Interviewer: An arginine on a target helix faces a pair of the binder's acidic side chains. The target is an acetyltransferase, N-acetylglutamate synthase from Eubacteriales: MKISVIRTTRTGLKILLRPVEETDKLLVKDFLNNLSVESLRYRFLSLLNNMLDDFLSKFFIFNFNLEIKILVLIERNKKEELVGIGQFHIDSDDSLAEVALVVSDNYQNKGIGRELLTYMMQLAINRGLKGFEGIVLTNNRSILHICATMGFGTFEKTLRSHGVYELKMYF

The binder is a nanobody, numbered sequentially along its chain, and starts as: QVQLVESGGGLVQAGGSLRLSCAASGFTFSSYNTYWYRQAPGKEREWVAAIDSSGSSTEYADSVKGRFTISRDNAKNTVYLQMNSLKPEDTAVYYCYVLADDSYWGQGTQVTVSA

Predicted complex (target, then binder):
Amino acid sequence: MKISVIRTTRTGLKILLRPVEETDKLLVKDFLNNLSVESLRYRFLSLLNNMLDDFLSKFFIFNFNLEIKILVLIERNKKEELVGIGQFHIDSDDSLAEVALVVSDNYQNKGIGRELLTYMMQLAINRGLKGFEGIVLTNNRSILHICATMGFGTFEKTLRSHGVYELKMYF
Amino acid sequence: QVQLVESGGGLVQAGGSLRLSCAASGFTFSSYNTYWYRQAPGKEREWVAAIDSSGSSTEYADSVKGRFTISRDNAKNTVYLQMNSLKPEDTAVYYCYVLADDSYWGQGTQVTVSA
Repeated sequence: MKISVIRTTRTGLKILLRPVEETDKLLVKDFLNNLSVESLRYRFLSLLNNMLDDFLSKFFIFNFNLEIKILVLIERNKKEELVGIGQFHIDSDDSLAEVALVVSDNYQNKGIGRELLTYMMQLAINRGLKGFEGIVLTNNRSILHICATMGFGTFEKTLRSHGVYELKMYF
Repeated sequence: QVQLVESGGGLVQAGGSLRLSCAASGFTFSSYNTYWYRQAPGKEREWVAAIDSSGSSTEYADSVKGRFTISRDNAKNTVYLQMNSLKPEDTAVYYCYVLADDSYWGQGTQVTVSA
């Protein structure tokens, strides 16, 4: 059972980070529907080519040995609001986990992405992983800034085709 | 009952234009992002364009950017795809899509672009 944690972002926002649960389907659907299409594209480089219903069906297949999925929630008007999602994939033959995250447009640049990545890093370290890898659009300045300022032991950024960086982040 | 009905497809020569429409009913259309997809024979369905619920934010697949424009009229519960400078590679069935309480697809409208 994964541990839920409460954190306060650098901007003073109190957030809950917890694993995704089977009962979160409507919460996740609502979150995706409230993202700007730009944020959807940044998170889901190729997912818009793969239908969103394919993402949702795969996202709610639980194999904690292969994939970790974390929700970020805030309390608003005495109700939980989903404001971020992060996940990493555990490849059986690689010490780097493929990571991805997205934060709701209205809550970007408030420290949520940093807290989410920090929490996932702690989980990955506890699993014996050596770092994260990912692909990011070169104009995604928010994610690039977070990755550059996280204090990773080594941070590698390689330009690939057509405005995409491949990132490697060693703990 | 949720319905999405595409129209406006047809046969057009390369370099021509078409405007597709998708009429929505049975749900609060203005609350949801809307997407256009297309599927060529023997290919998987691919994303073409997206527009947010208010119409203020749009995104396009690289293959259509600069040629296609997505728009919406929430008072008419309708999303549009203006397709200009059409190429034979744009030949496909075009579908509108909404993620609401479930995934909803229209029946599709055929667009055929002759050389």

Designer: That is the target's Arg41, salt-bridged to binder Glu59 and Asp62. All structures and binding outcomes here are computed, not measured.

Interviewer: What's the likely effect of binder swaps Tyr35 to Phe in CDR1 and Ser53 to Lys in CDR2?

Designer: Likely a gain in binding. Phe35 keeps tyrosine's packing on target Leu40 and Leu52, where a hydroxyl may be unnecessary. The longer Lys53 hydrogen-bonds to target Asn34, whereas serine has no consistent partner. Either swap could be responsible, and both enter the baseline.

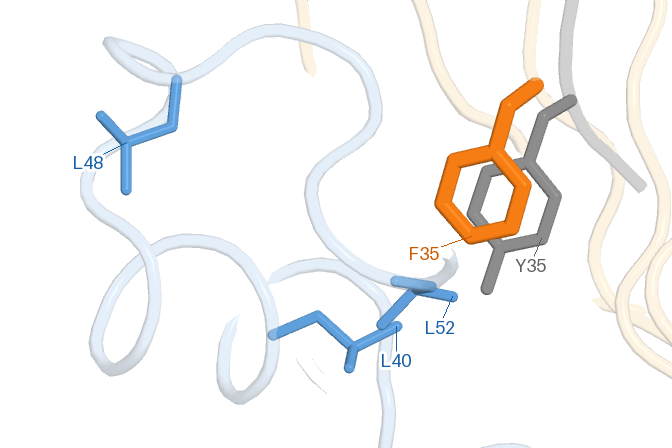
Tyr35 to Phe near Leu40 and Leu52, with the old side chain gray, the new one orange and target residues blue. The close-ups each come from a single predicted structure, whose polar contacts are dashed; the text goes by what most predictions agree on, which may be fewer bonds.

Interviewer: Verdict on Asn33 to His, in CDR1?

Designer: Predicted to be beneficial. Histidine keeps the hydrogen bond to the target's Leu35 backbone and the packing on Val37. It also packs on the target's own Asn33 and bonds to its backbone, so a polar ring seems to suit this spot. His33 joins the baseline.

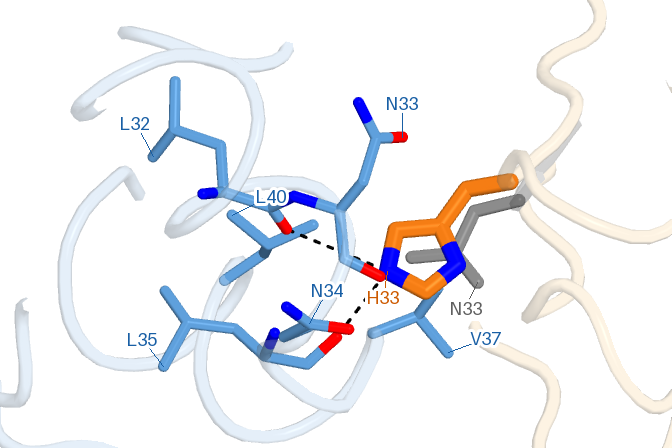
Asn33 to His beside target Asn33, Leu35 and Val37.

Interviewer: With Tyr97 to Arg and Leu99 to Met in CDR3, is the complex more or less stable?

Designer: Much less stable, as modelled. Arg97 replaces a hydrogen bond to the target's Asp53 backbone with a salt bridge to that residue. Met99 packs on target Leu32, Leu40 and Leu52, but loses leucine's contact with Leu56 and backbone bond to Asn33. Binder Asp101 and Ser103 lose contacts too, suggesting a disturbed loop.

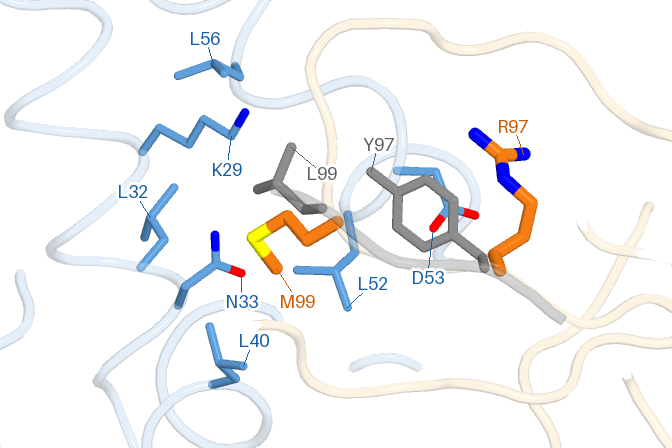
Leu99 to Met and Tyr97 to Arg near target Leu52, Asp53 and Leu56.

Interviewer: Do Ile51 to Thr in CDR2 and Leu99 to Phe reduce affinity?

Designer: Yes, predicted affinity falls sharply. Either residue at 51 only grazes target Val37. Phe99 still packs on target Leu52 and Leu56 and adds Asp53, but the backbone bond to Asn33 goes, and binder Phe35 leaves Leu52. The ring may crowd its neighbors, though threonine could also matter.

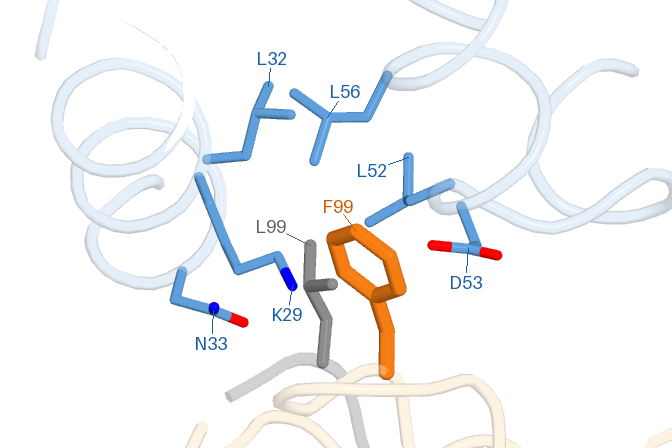
Leu99 to Phe among target Leu52, Asp53 and Leu56.

Interviewer: What's the likely effect of Leu99 to Thr alone?

Designer: Likely a large loss in binding. Threonine keeps target Leu52 but loses Leu56 and the backbone bond to Asn33, while binder His33 and Phe35 shed packing. It is probably too short to fill leucine's place.

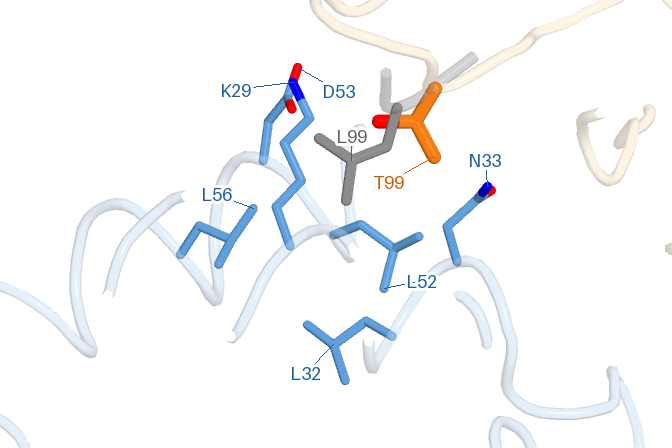
Leu99 to Thr near target Leu52 and Leu56.

Interviewer: Verdict on Phe35 to Lys with Asp52 to Phe, in CDR2?

Designer: Strongly detrimental in the prediction, with no reliable placement of the binder. In the baseline, Phe35 packs on target Leu52 and Asp52 on target Val37. A charge against leucine or extra bulk beside valine could be the trouble.

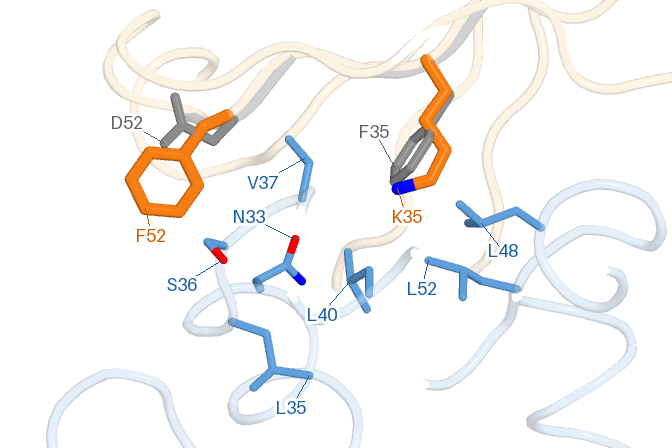
Asp52 to Phe and Phe35 to Lys, laid onto the baseline pose near target Val37 and Leu52.

Interviewer: With Phe35 back to Tyr and Leu99 to Lys, is the complex more or less stable?

Designer: More stable, as modelled, and the binder shifts position. Lys99 trades leucine's packing on target Leu52 and Leu56 for a salt bridge with Asp53. The ring at 35 moves from target Leu52 to Leu47. Binder Tyr97 and Trp105 gain target Asn49, while Tyr32 and His33 let go of target Asn33. The charge pair may favor this arrangement, but neither swap is tested alone. Both carry into the baseline.

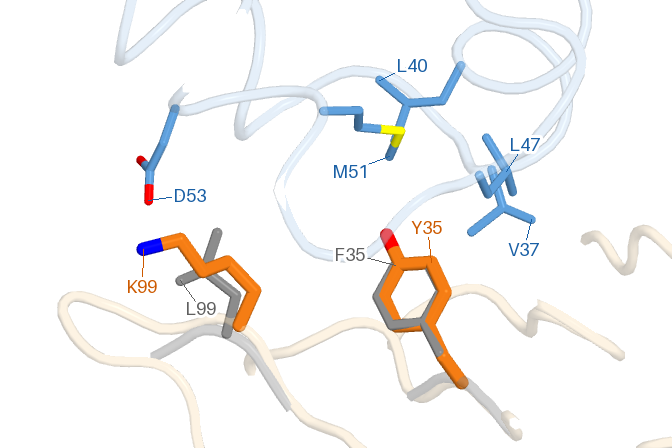
Leu99 to Lys and Phe35 to Tyr near target Leu47 and Asp53, with the old binder laid onto the new pose.

Interviewer: Do Ser57 to Arg in CDR2 and Tyr97 to Trp reduce affinity?

Designer: Yes, predicted affinity drops steeply, and the docking becomes uncertain. Ser57 only brushes target Val37 and Glu38, while Tyr97 packs on target Asn49 and bonds to its backbone. Tryptophan lacks tyrosine's hydroxyl, and both replacements may be too big.

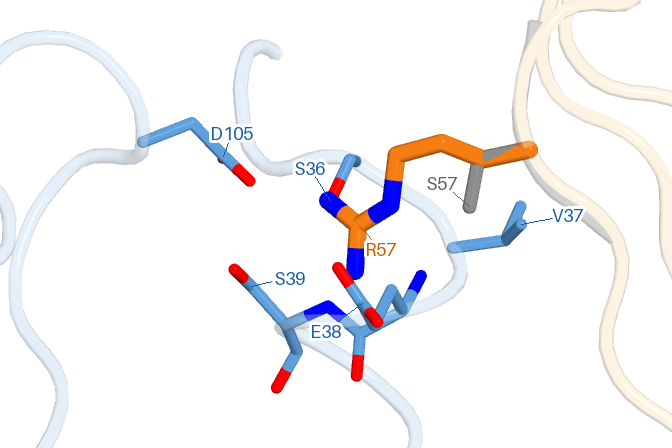
Ser57 to Arg, laid onto the baseline pose near target Val37 and Glu38.

Interviewer: What's the likely effect of Glu59 to Tyr, in CDR2?

Designer: Likely a major loss in binding, with no dependable pose. Glu59 packs on target Val37, Glu38 and Arg41. Its salt bridge to Arg41, which tyrosine cannot make, seems to outweigh any repulsion from Glu38.

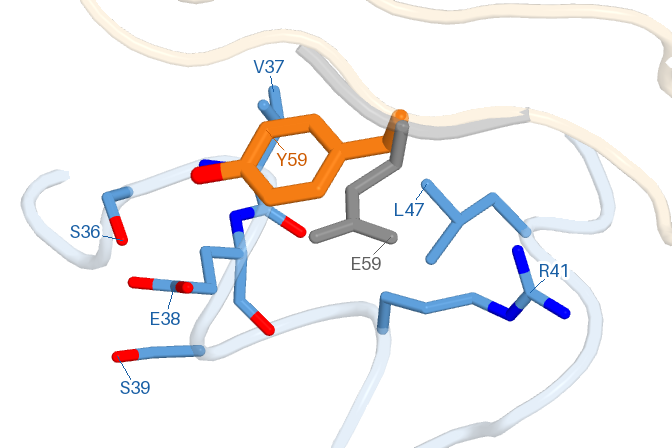
Glu59 to Tyr, laid onto the baseline pose near target Glu38 and Arg41.

Interviewer: Verdict on His33 to Met?

Designer: Predicted to be very detrimental, leaving the binder's position unresolved. Methionine might pack on target Val37 as histidine does, but its side chain cannot donate a hydrogen bond to the Leu35 backbone.

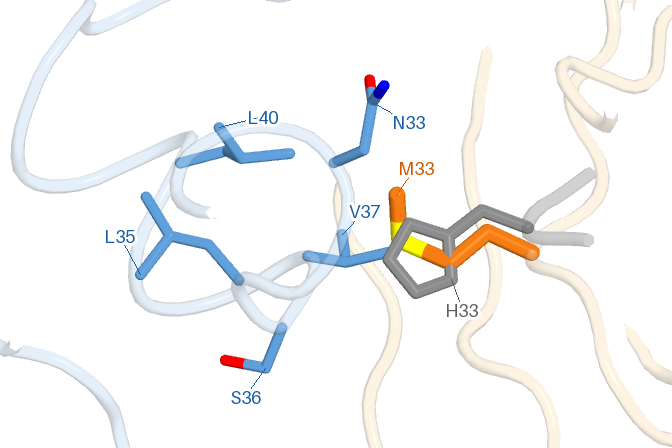
His33 to Met beside target Leu35 and Val37.

Interviewer: With Tyr35 to Gln and Ala50 to Ile in CDR2, is the complex more or less stable?

Designer: Far less stable, as modelled, with no convincing arrangement. Glutamine removes the ring that rests on target Leu47, and isoleucine may overfill the space where alanine meets target Val37.

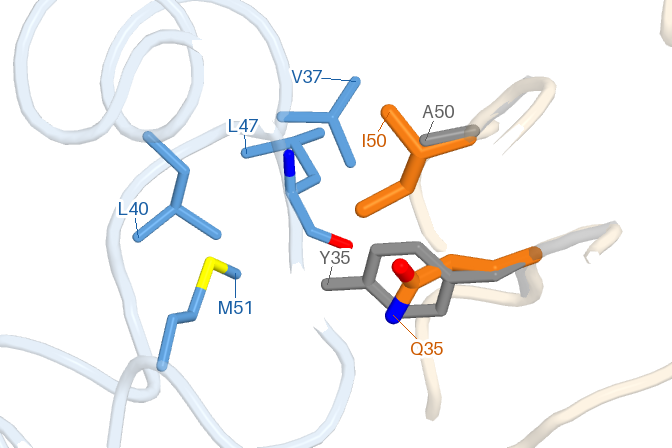
Tyr35 to Gln and Ala50 to Ile, laid onto the baseline pose near target Val37 and Leu47.

Interviewer: Do His33 back to Asn and Glu59 to Met reduce affinity?

Designer: Yes, predicted affinity falls a long way, and no trustworthy pose emerges. Asparagine bonds to the target's Leu35 backbone in earlier designs, though histidine fares better. Methionine forfeits the salt bridge to target Arg41. Both may contribute.

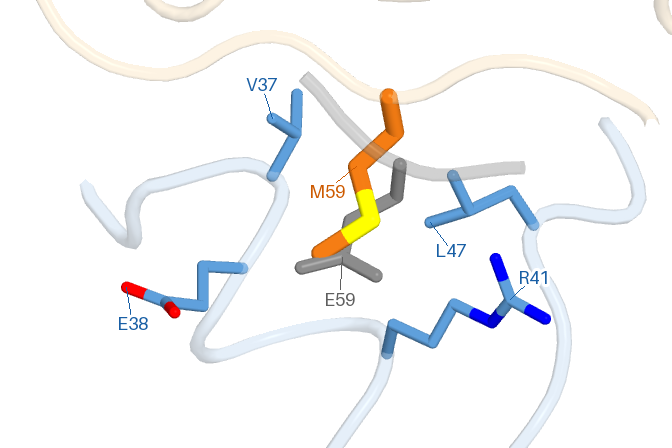
Glu59 to Met near target Val37, Glu38 and Arg41.

Interviewer: What's the likely effect of Ser57 to Ala?

Designer: Likely a large loss in binding, with the placement in doubt. Only a hydroxyl goes, and serine hardly meets target Val37 and Glu38, so the contacts don't explain this.

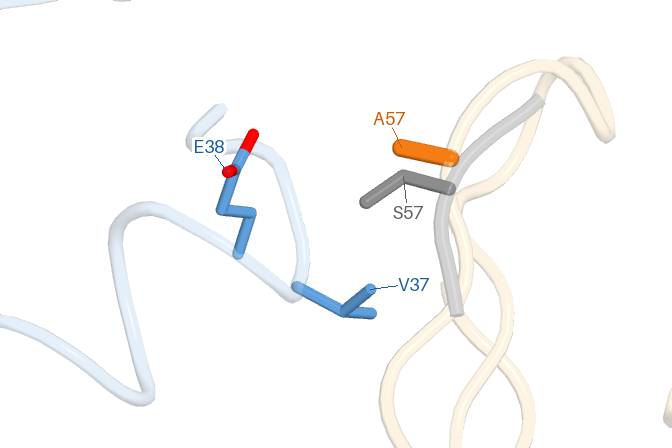
Ser57 to Ala near target Val37 and Glu38.

Interviewer: Verdict on His33 to Tyr with Lys99 to Arg?

Designer: Highly detrimental in the prediction, with no settled pose. Arginine keeps the charge that pairs with target Asp53 but changes its shape, and tyrosine may be too long to bond to the target's Leu35 backbone. Their effects can't be separated.

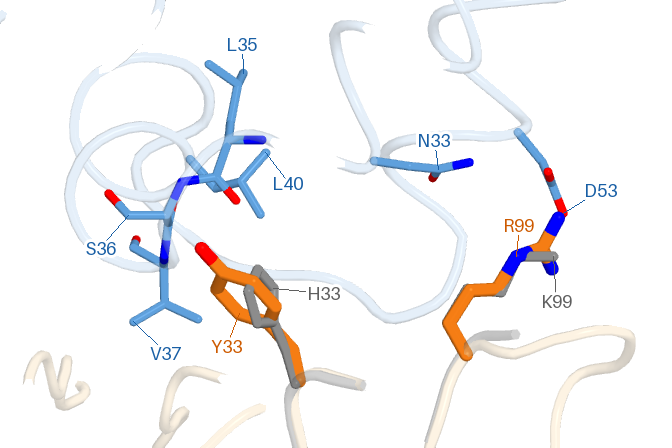
His33 to Tyr and Lys99 to Arg, laid onto the baseline pose near target Leu35 and Asp53.

Interviewer: With Ala50 to Ile and Ser57 to Trp, is the complex more or less stable?

Designer: Much less stable, as modelled, and the binder finds no clear seat. Both swaps enlarge small residues next to target Val37, so crowding is plausible, although alanine's result at 57 suggests size isn't everything.

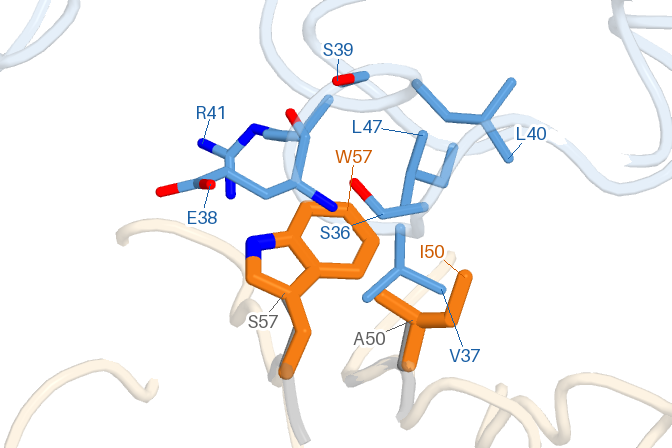
Ser57 to Trp and Ala50 to Ile, laid onto the baseline pose near target Val37 and Glu38.

Interviewer: Do Asp52 to Asn and Lys99 to Phe reduce affinity?

Designer: Yes, predicted affinity drops sharply, and the pose moves. Asn52 keeps aspartate's bond to the target's Val37 backbone but trades packing on Ser36 for Val37. Phe99 packs on target Lys29, Leu52, Asp53 and Leu56, yet the salt bridge is gone. Binder Tyr35 leaves target Leu47, and framework Tyr37 exchanges bonds to the Leu47 and Asn49 backbone for Leu48. The new packing apparently doesn't compensate.

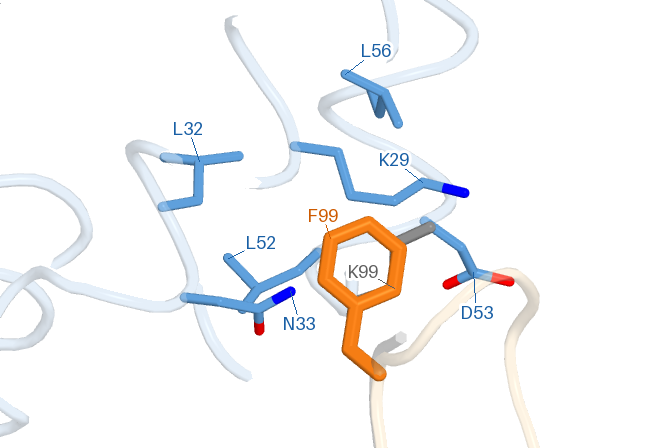
Lys99 to Phe near target Leu52, Asp53 and Leu56, with the old binder laid onto the new pose.

Interviewer: What's the likely effect of Lys53 to Tyr with Ser57 to Trp?

Designer: Likely a heavy loss in binding, without a credible pose. Lys53 now only skims target Asn34, and Ser57 target Val37 and Glu38, so these contacts explain little. Still, every design that replaces Ser57 fares poorly.

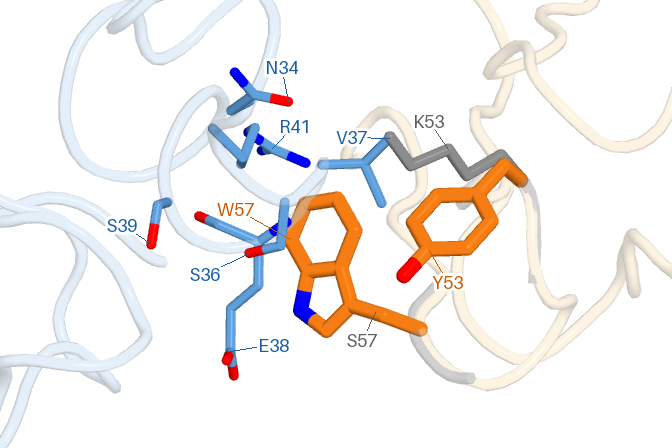
Ser57 to Trp and Lys53 to Tyr, laid onto the baseline pose near target Asn34, Val37 and Glu38.

Interviewer: Verdict on Tyr35 to Asp with Glu59 to Tyr?

Designer: Predicted to be severely detrimental, with no reliable docking. Tyr59 removes the salt bridge to target Arg41 and is already costly alone. Aspartate puts a charge where a ring packs on target Leu47, but its share is unknown.

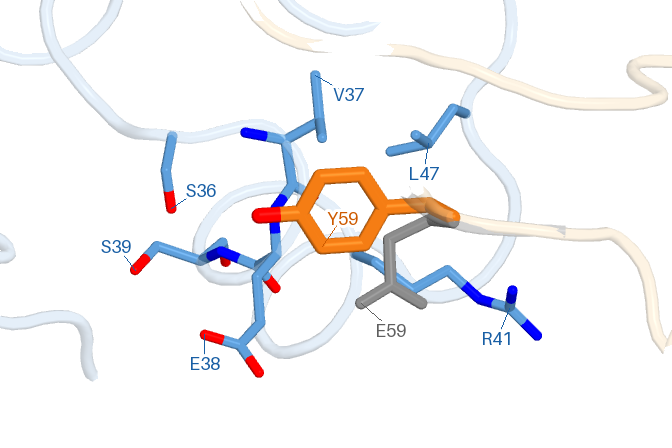
Glu59 to Tyr, laid onto the baseline pose near target Glu38 and Arg41.

Interviewer: Which design comes out best?

Designer: The one carrying His33, Lys53 and Lys99, with Tyr35 restored. Its predicted binding is far better than the start's, though confidence in the interface is moderate: QVQLVESGGGLVQAGGSLRLSCAASGFTFSSYHTYWYRQAPGKEREWVAAIDKSGSSTEYADSVKGRFTISRDNAKNTVYLQMNSLKPEDTAVYYCYVKADDSYWGQGTQVTVSA

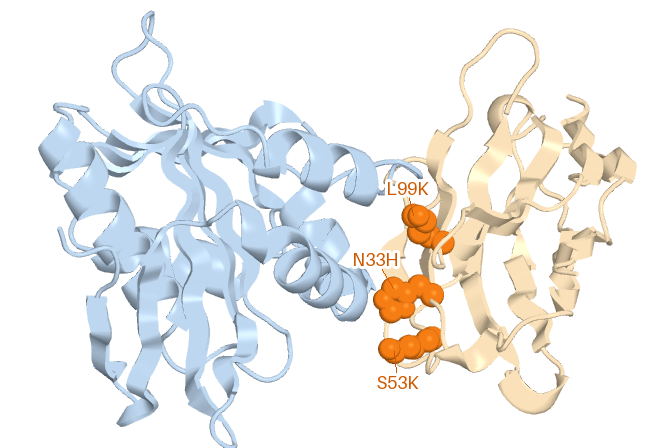
The whole final complex, with the target pale blue, the binder pale orange and side chains that differ from the start as orange spheres.

Interviewer: What does this target want from a binder?

Designer: The predictions favor acids at binder positions 59 and 62 facing target Arg41, and lysine at 99 facing target Asp53. They favor histidine at 33, bonding to the target's Leu35 backbone and packing on Val37, with Ala50 and Asp52 also against Val37. Binder aromatics cover the target's loop: Tyr35 and Trp47 on Leu47, and Tyr37, Tyr97 and Trp105 on Asn49, with Tyr37 and Tyr97 also bonding to its backbone.

They disfavor losing the charge at 59, replacing His33 or disturbing Ser57. On the weaker evidence of paired swaps, they also argue against bulk at 50 or 52, dropping the ring at 35, and phenylalanine at 99.